# Reshaping a nanobody against a PKD domain-containing protein

The target is a PKD domain-containing protein from an unclassified Pseudoclavibacter, and the sequence may cover just one of its domains.

Target sequence: MSSLLTPVLCRPCGGGGGGARLTAPAPPRSFTVSDVLTLAPASVSLMAEPSTWSIVGSHTNFFTTATKHTASGTVLGYPVTATFTPVSYRWDSGDGTTRETTTPGASWAALGQEDFTATATSHVYREKATVQASVTVVYTASVTLANGTSIPVTGTLDRASAAVAIELFTADTVITVGDCSEHPQQPRC

The binder is a 117-residue nanobody, with this starting sequence: EVQLVESGGGLVQPGGSLRLSCAASGGTIGNSWVGWFRQAPGKEREFVAAIRWSRRTIAYADSVKGRFTISADNSKNTAYLQMNSLKPEDTAVYYCAKQSSGGSDDWGQGTLVTVSS

Here is the predicted structure of the unmutated complex.
Amino acid sequence: MSSLLTPVLCRPCGGGGGGARLTAPAPPRSFTVSDVLTLAPASVSLMAEPSTWSIVGSHTNFFTTATKHTASGTVLGYPVTATFTPVSYRWDSGDGTTRETTTPGASWAALGQEDFTATATSHVYREKATVQASVTVVYTASVTLANGTSIPVTGTLDRASAAVAIELFTADTVITVGDCSEHPQQPRC
Amino acid sequence: EVQLVESGGGLVQPGGSLRLSCAASGGTIGNSWVGWFRQAPGKEREFVAAIRWSRRTIAYADSVKGRFTISADNSKNTAYLQMNSLKPEDTAVYYCAKQSSGGSDDWGQGTLVTVSS
Repeated sequence: MSSLLTPVLCRPCGGGGGGARLTAPAPPRSFTVSDVLTLAPASVSLMAEPSTWSIVGSHTNFFTTATKHTASGTVLGYPVTATFTPVSYRWDSGDGTTRETTTPGASWAALGQEDFTATATSHVYREKATVQASVTVVYTASVTLANGTSIPVTGTLDRASAAVAIELFTADTVITVGDCSEHPQQPRC
Repeated sequence: EVQLVESGGGLVQPGGSLRLSCAASGGTIGNSWVGWFRQAPGKEREFVAAIRWSRRTIAYADSVKGRFTISADNSKNTAYLQMNSLKPEDTAVYYCAKQSSGGSDDWGQGTLVTVSS
């Protein structure tokens, strides 16, 4: 297929030379997500608390560290910097439950919450099992050319984490260890 | 990578007591869940108890609550399981495990507890 962007012009009398005038064809009005996939936006991970096992009936806290980030390279012949911005998070708990949030969540410690309490991204399992949990981050993108021109990207890009296996156990009520007089062998005593 | 070594298993009569130890080396255990699991012959592995030292959180399986006590000693980088009022149903290989990054656990080799007359 011949290029549709900028045909070679021959100005001089019978000319060679016209190809040198076309070193940088005009950029497109937009890129698609498939155009920017070649820049390999950052992989995503599911974080879980607890990570490899959890307790039926208690909250398991999920979060991810996906952030706005950039990648540089060549897209359709243009040197570019793409900016990937997370806009939503789809959580698959692995038990048939899915849910979507606009927050990536955070650890209980970062949230200032007790372990096994509810968060915006936590889940309560109902049965003993081993489940495969994952998160899909939905990104939008924009492209900045070498001259600083910003070109929009149409569509969104999904990036799924690897699945994390979580073995689910039944247990009694989770307790917080009391003061040192009750539990003198606890870590802080 | 953390290495875990269990000790303290043995033969004990019903109603007796044992204390299991899980000594860690090559890393600290204080910020992770450290747990005890057990497996009797022909049965699936089951959860016994776990502690998250830095967060002061403990969980017990229903079958051991009130009889078993999990604890940790930061100065020795060691977790413990005190097992009292032992029953024949408690006979199993007991494993210590520490949760690590990347969704895998570090496991000890196990220590056998036999509760029998």

The site includes the target's stretch from E49 to I55, helical W108 and A109, the loop from Q113 to F116, and a strand and loop spanning A165 to V177. Numbering is sequential along each chain, without an antibody scheme.

Every structure and outcome here is computed rather than measured. Each mutant is built on, and compared with, the best design so far, called the incumbent.

## 1. T57F + Q99F

Introducing T57->F + Q99->F lowers the binder's predicted affinity. In CDR2, T57 hydrogen bonds to target D115, and in CDR3, Q99 does so to target S51 and T52. The phenylalanines pack in the same areas but cannot form those bonds, a likely cost that the pair does not let us apportion.

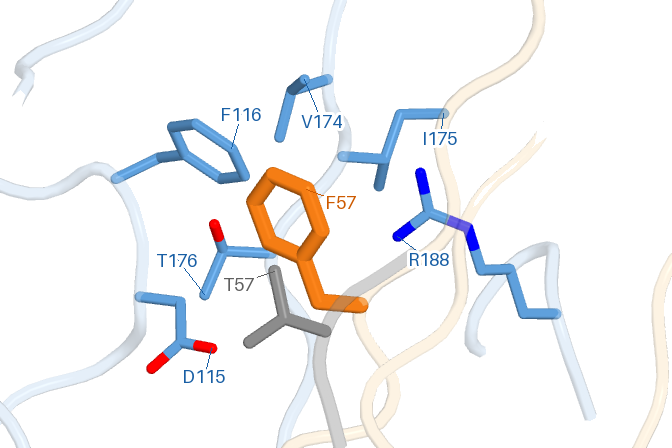
T57->F near target D115, F116 and V174, with the old side chain gray, the new one orange and target residues blue. The close-ups each come from a single predicted structure, whose polar contacts are dashed; some don't hold up in repeat predictions, and the text doesn't count them.

## 2. G103L

G103->L brings a predicted gain in complex formation and is carried forward. This CDR3 glycine only grazes target T52, whereas leucine reaches target V164, plausibly burying more hydrophobic surface. The binder's R56 and Q99 also pick up hydrogen bonds.

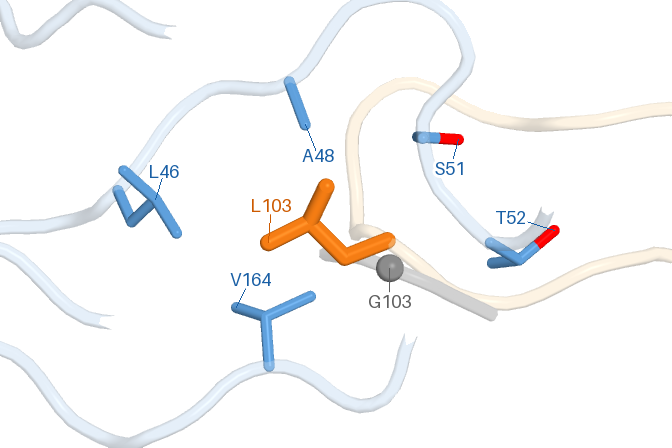
G103->L near target T52 and V164.

## 3. R52L

The modelled interaction of the R52->L mutant loses strength against the incumbent. In CDR2, R52 forms salt bridges with target E49 and D115, while leucine merely brushes D115. This acidic pocket appears to favor a positive charge.

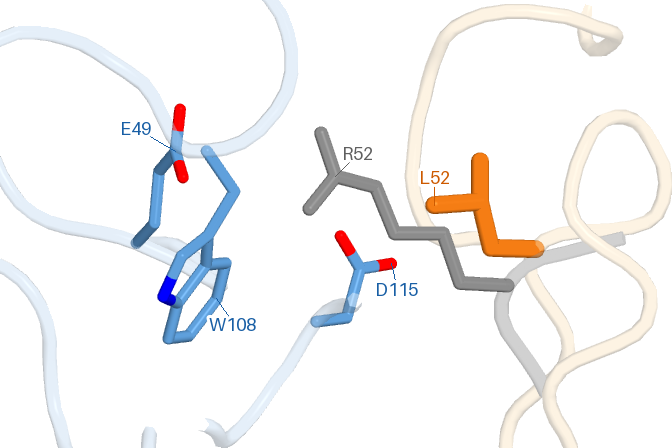
R52->L near target E49, W108 and D115.

## 4. S100G + L103F

Introducing S100->G + L103->F raises predicted affinity, and both substitutions join the incumbent. Binder position 100 hardly meets target S51 before or after. At 103, phenylalanine keeps target V164 and adds M47, A48, S51, T52 and I166. The broader packing is a plausible cause, though this mutant does not separate the two changes.

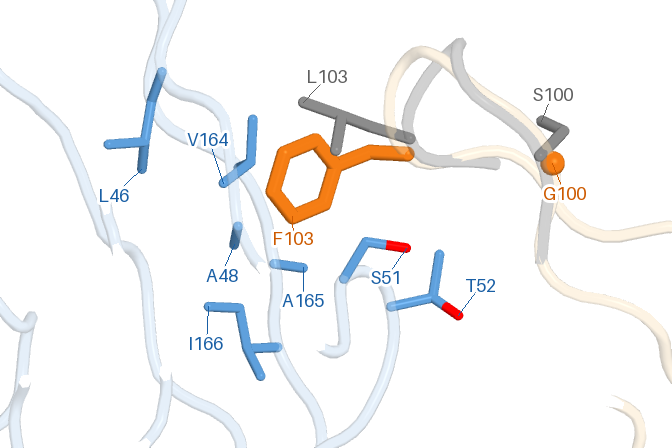
L103->F and S100->G near target A48, S51, T52, V164 and I166.

## 5. Q99D + F103L

For Q99->D + F103->L, the computed consequence is a loss. The shorter aspartate retains a hydrogen bond to the backbone of target S51 but gives up glutamine's bonds to T52 and W53. Leucine trades the ring's wide footprint for target T130 and A165. The pose shifts, and the binder's R45 loses its salt bridge to target E167.

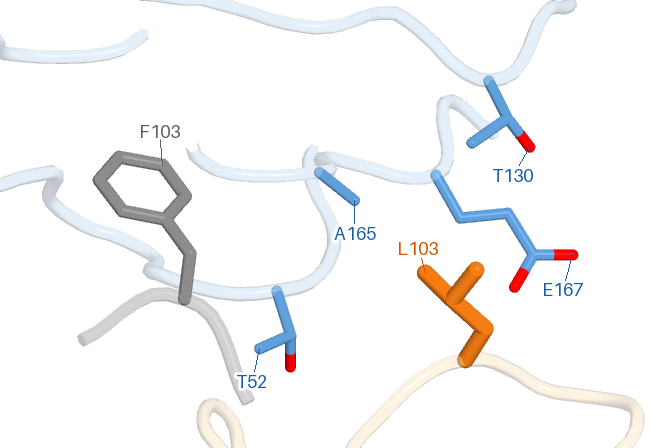
F103->L near target T130, A165 and E167, with the old binder laid onto the new pose.

## 6. W33S + R55K + R56N

The W33->S + R55->K + R56->N mutant binds far more weakly in the prediction. Serine abandons the CDR1 tryptophan's packing against target P50, W53 and F116. In CDR2, lysine pairs with target E114 instead of D115, and asparagine leaves target T176 for G178 and Q186. The binder repositions, and no single substitution can be blamed.

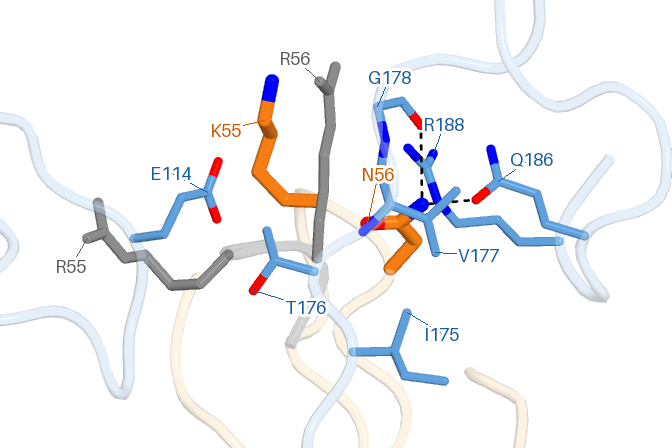
R56->N and R55->K near target E114, T176, G178 and Q186.

## 7. R56Y + A59E

Introducing R56->Y + A59->E sharply lowers expected affinity. The binder's R56 holds target T176 through backbone hydrogen bonds, while tyrosine finds no lasting contact. Glutamate at 59 reaches target F116 and T176, but the pose moves and the binder's R55 loses its packing on target W108 and D115. The new contacts apparently fail to compensate.

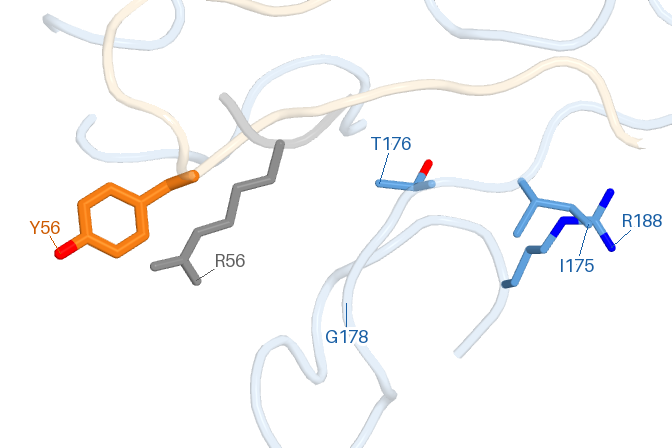
R56->Y near target I175, T176 and R188.

## 8. T57N + A59L

T57->N + A59->L produces a large predicted loss. Asparagine drops the threonine's hydrogen bond to target D115, while leucine packs against target F116 and V174. The binder shifts, breaking the salt bridge from its R52 to target E49. Both larger residues tried at 59 accompany a displaced pose, hinting at limited room, though neither is tested alone.

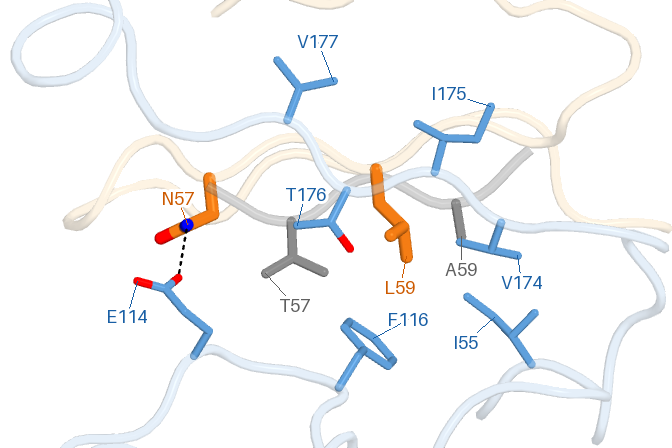
T57->N and A59->L near target E114, F116 and V174.

## 9. Q99D

With Q99->D alone, the modelled interaction is weaker than the incumbent's. Glutamine hydrogen bonds to target S51, T52 and W53, whereas aspartate only rests against P50 and W53 in a shifted pose. In this background, the longer, neutral amide seems the better fit.

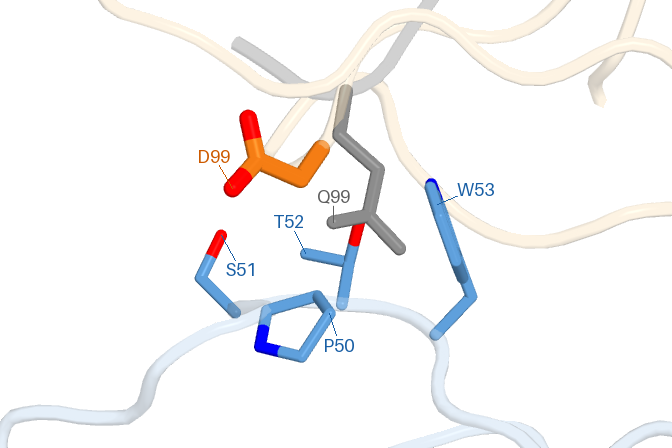
Q99->D near target P50, S51, T52 and W53.

## 10. R55F + D105S

Introducing R55->F + D105->S greatly lowers predicted affinity. The binder's R55 lies against target W108 and A109, hydrogen bonds to the Q113 backbone and forms a salt bridge with D115. In CDR3, D105 hydrogen bonds to target T52. The pose changes, and neither replacement keeps a stable contact.

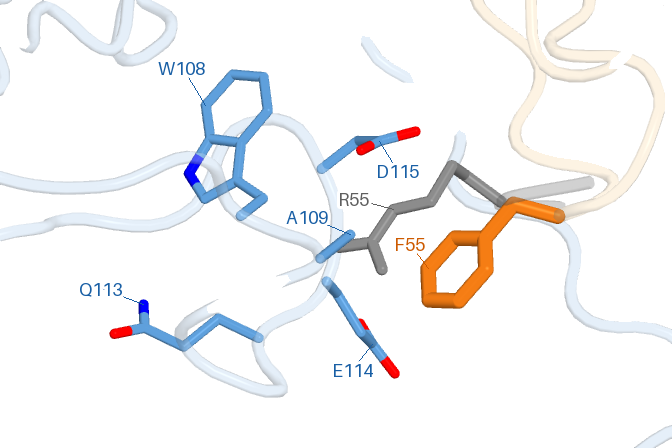
R55->F near target W108, Q113 and D115.

## 11. R55A

R55->A causes a large computed loss by itself. Alanine only skims target D115, forfeiting the arginine's salt bridge, hydrogen bond and packing. Arginine probably suits this spot because its long side chain can lie along the target's helix while delivering charge to the nearby loop.

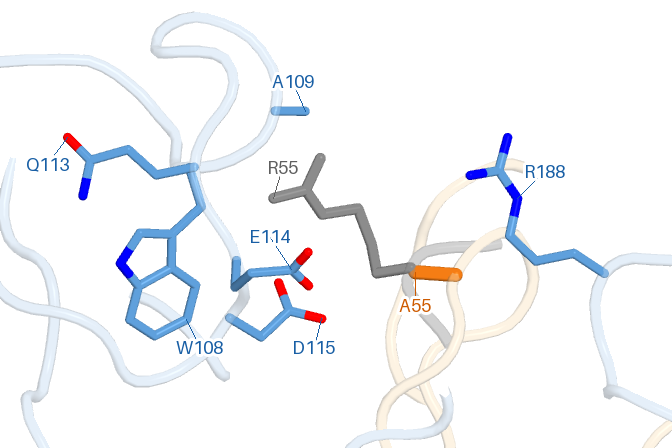
R55->A near target W108, A109, Q113 and D115.

## 12. I58T

The I58->T mutant loses predicted strength against the incumbent. In CDR2, I58 packs against target P187 and shares a backbone hydrogen bond with V174. Threonine keeps only glancing contacts, and the binder's R56 lets go of target T176. In this setting, isoleucine may help hold the two backbones together.

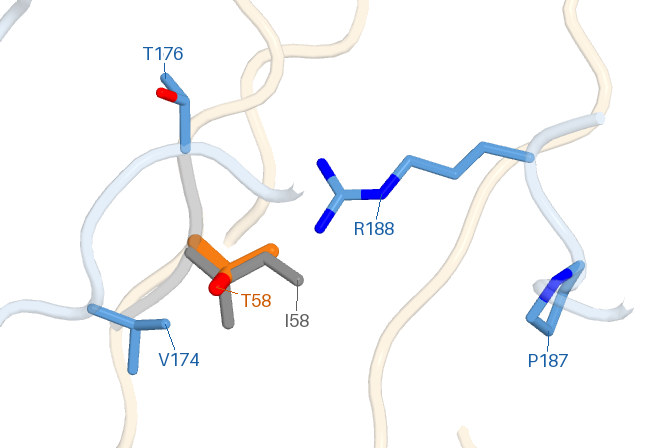
I58->T near target V174, T176 and P187.

## 13. W33L + F103L

Introducing W33->L + F103->L lowers modelled affinity by a wide margin. Leucine at 33 meets the same target residues as tryptophan (P50, W53 and F116), so contact partners alone reveal no cost there. Leucine at 103 retains only target V164, and the binder's R55 loses packing against target W108 and D115.

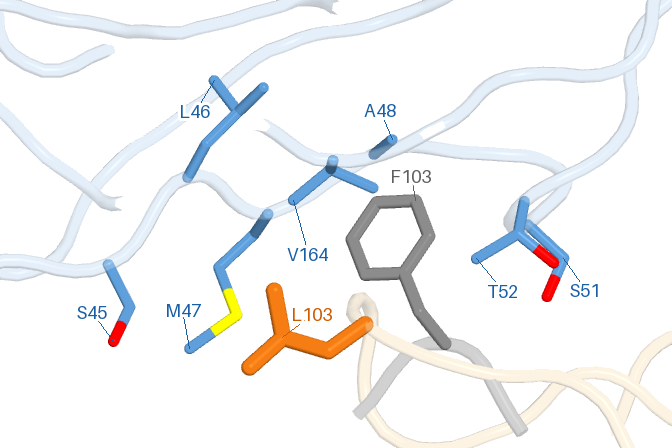
F103->L near target M47, A48, T52 and V164.

## 14. W53E + T57M + F103N

For W53->E + T57->M + F103->N, the prediction is a steep loss. The binder's own W53, in CDR2, packs against target R188, but glutamate does not engage it despite the opposite charge. Methionine touches target D115 without threonine's hydrogen bond. Asparagine swaps most of the ring's packing for bonds to the backbone of target L46 and A48. Any of these could contribute.

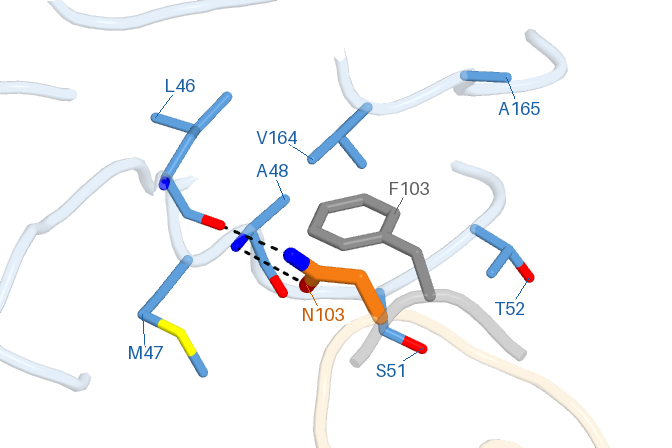
F103->N near target L46, A48 and V164.

## 15. F103L

The computed interaction weakens with F103->L alone. Packing shrinks to target V164, and the binder's Q99 loses hydrogen bonds to target S51 and W53. This supports a real contribution from the ring in mutant 4. It also suggests that W33->L deepens the loss in mutant 13.

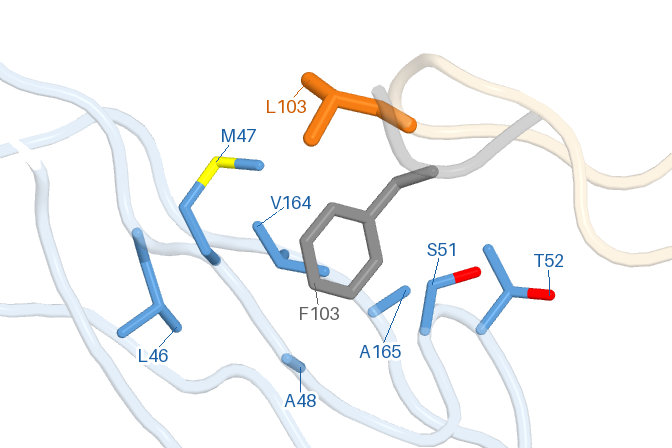
F103->L near target M47, S51, T52 and V164.

## 16. W33I + R52S + F103S

Introducing W33->I + R52->S + F103->S cuts expected affinity heavily. Isoleucine gains target W108 and D115 but loses F116. Serine at 52 lacks the salt bridges to target E49 and D115, and serine at 103 touches only target V164. As the pose shifts, the binder's R55 also leaves the target's helix. The result fits the separate losses of R52 and F103.

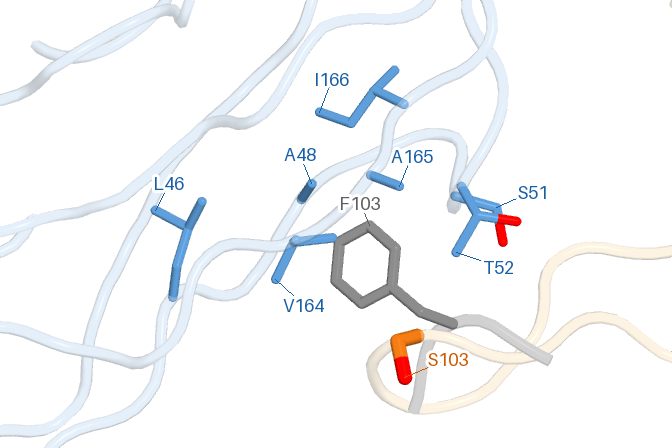
F103->S near target S51, T52 and V164.

## 17. W33F + I58T + Q99D

W33->F + I58->T + Q99->D yields a predicted gain and becomes the incumbent. Phenylalanine keeps target P50, W53 and F116 and adds W108 and D115. Threonine just brushes target V177, while aspartate packs along target P50, S51 and W53 and bonds to the S51 backbone. In the shifted pose, the binder's E44 gains a salt bridge to target K128 as its R45 loses one to E167.

I58->T and Q99->D each lose alone, so F33 may enable an arrangement that accommodates them. W33->F is never tested by itself, however, so the gain belongs to the combination.

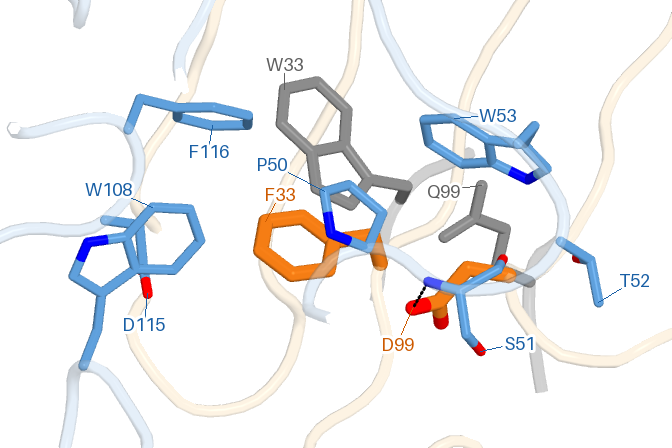
W33->F and Q99->D near target P50, S51, W53, W108 and F116.

## What this target wants

Mutant 17 is the best design overall, with a confidently modelled interface and predicted binding far stronger than at the start. It carries W33->F + I58->T + Q99->D + S100->G + G103->F.

Final sequence: EVQLVESGGGLVQPGGSLRLSCAASGGTIGNSFVGWFRQAPGKEREFVAAIRWSRRTTAYADSVKGRFTISADNSKNTAYLQMNSLKPEDTAVYYCAKDGSGFSDDWGQGTLVTVSS

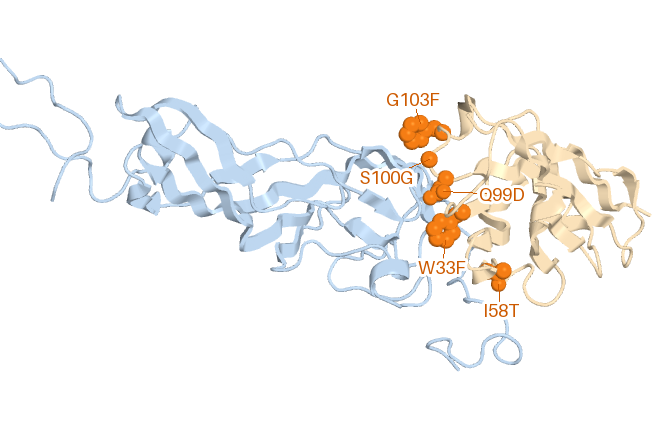
The final complex, with the target pale blue, the binder pale orange and side chains that differ from the start as orange spheres.

The predictions favor arginines at binder positions 52 and 55, where both pair with target D115 and R52 also reaches E49. Beside them, T57 offers D115 a hydrogen bond, and A59 sits against target F116.

They also favor aromatic rings at binder positions 33 and 103. F33 covers the patch around target P50, W53 and F116, while framework residues F37 and W107 pack against target W53 and F169. At 103, phenylalanine beats leucine, which beats glycine, and the ring ends up against target T52, A165 and E167. Nearby, the binder's D99 and the backbones of G100 and G102 supply hydrogen bonds to target S51 and T52.

On this computed evidence, avoid removing either arginine or shrinking F103. Be wary of non-aromatic residues at 33, replacements for T57 and bulk at 59, although these appear only in combinations. Positions 58 and 99 depend on context: threonine and aspartate are favored only together with F33, in the pose that trio adopts.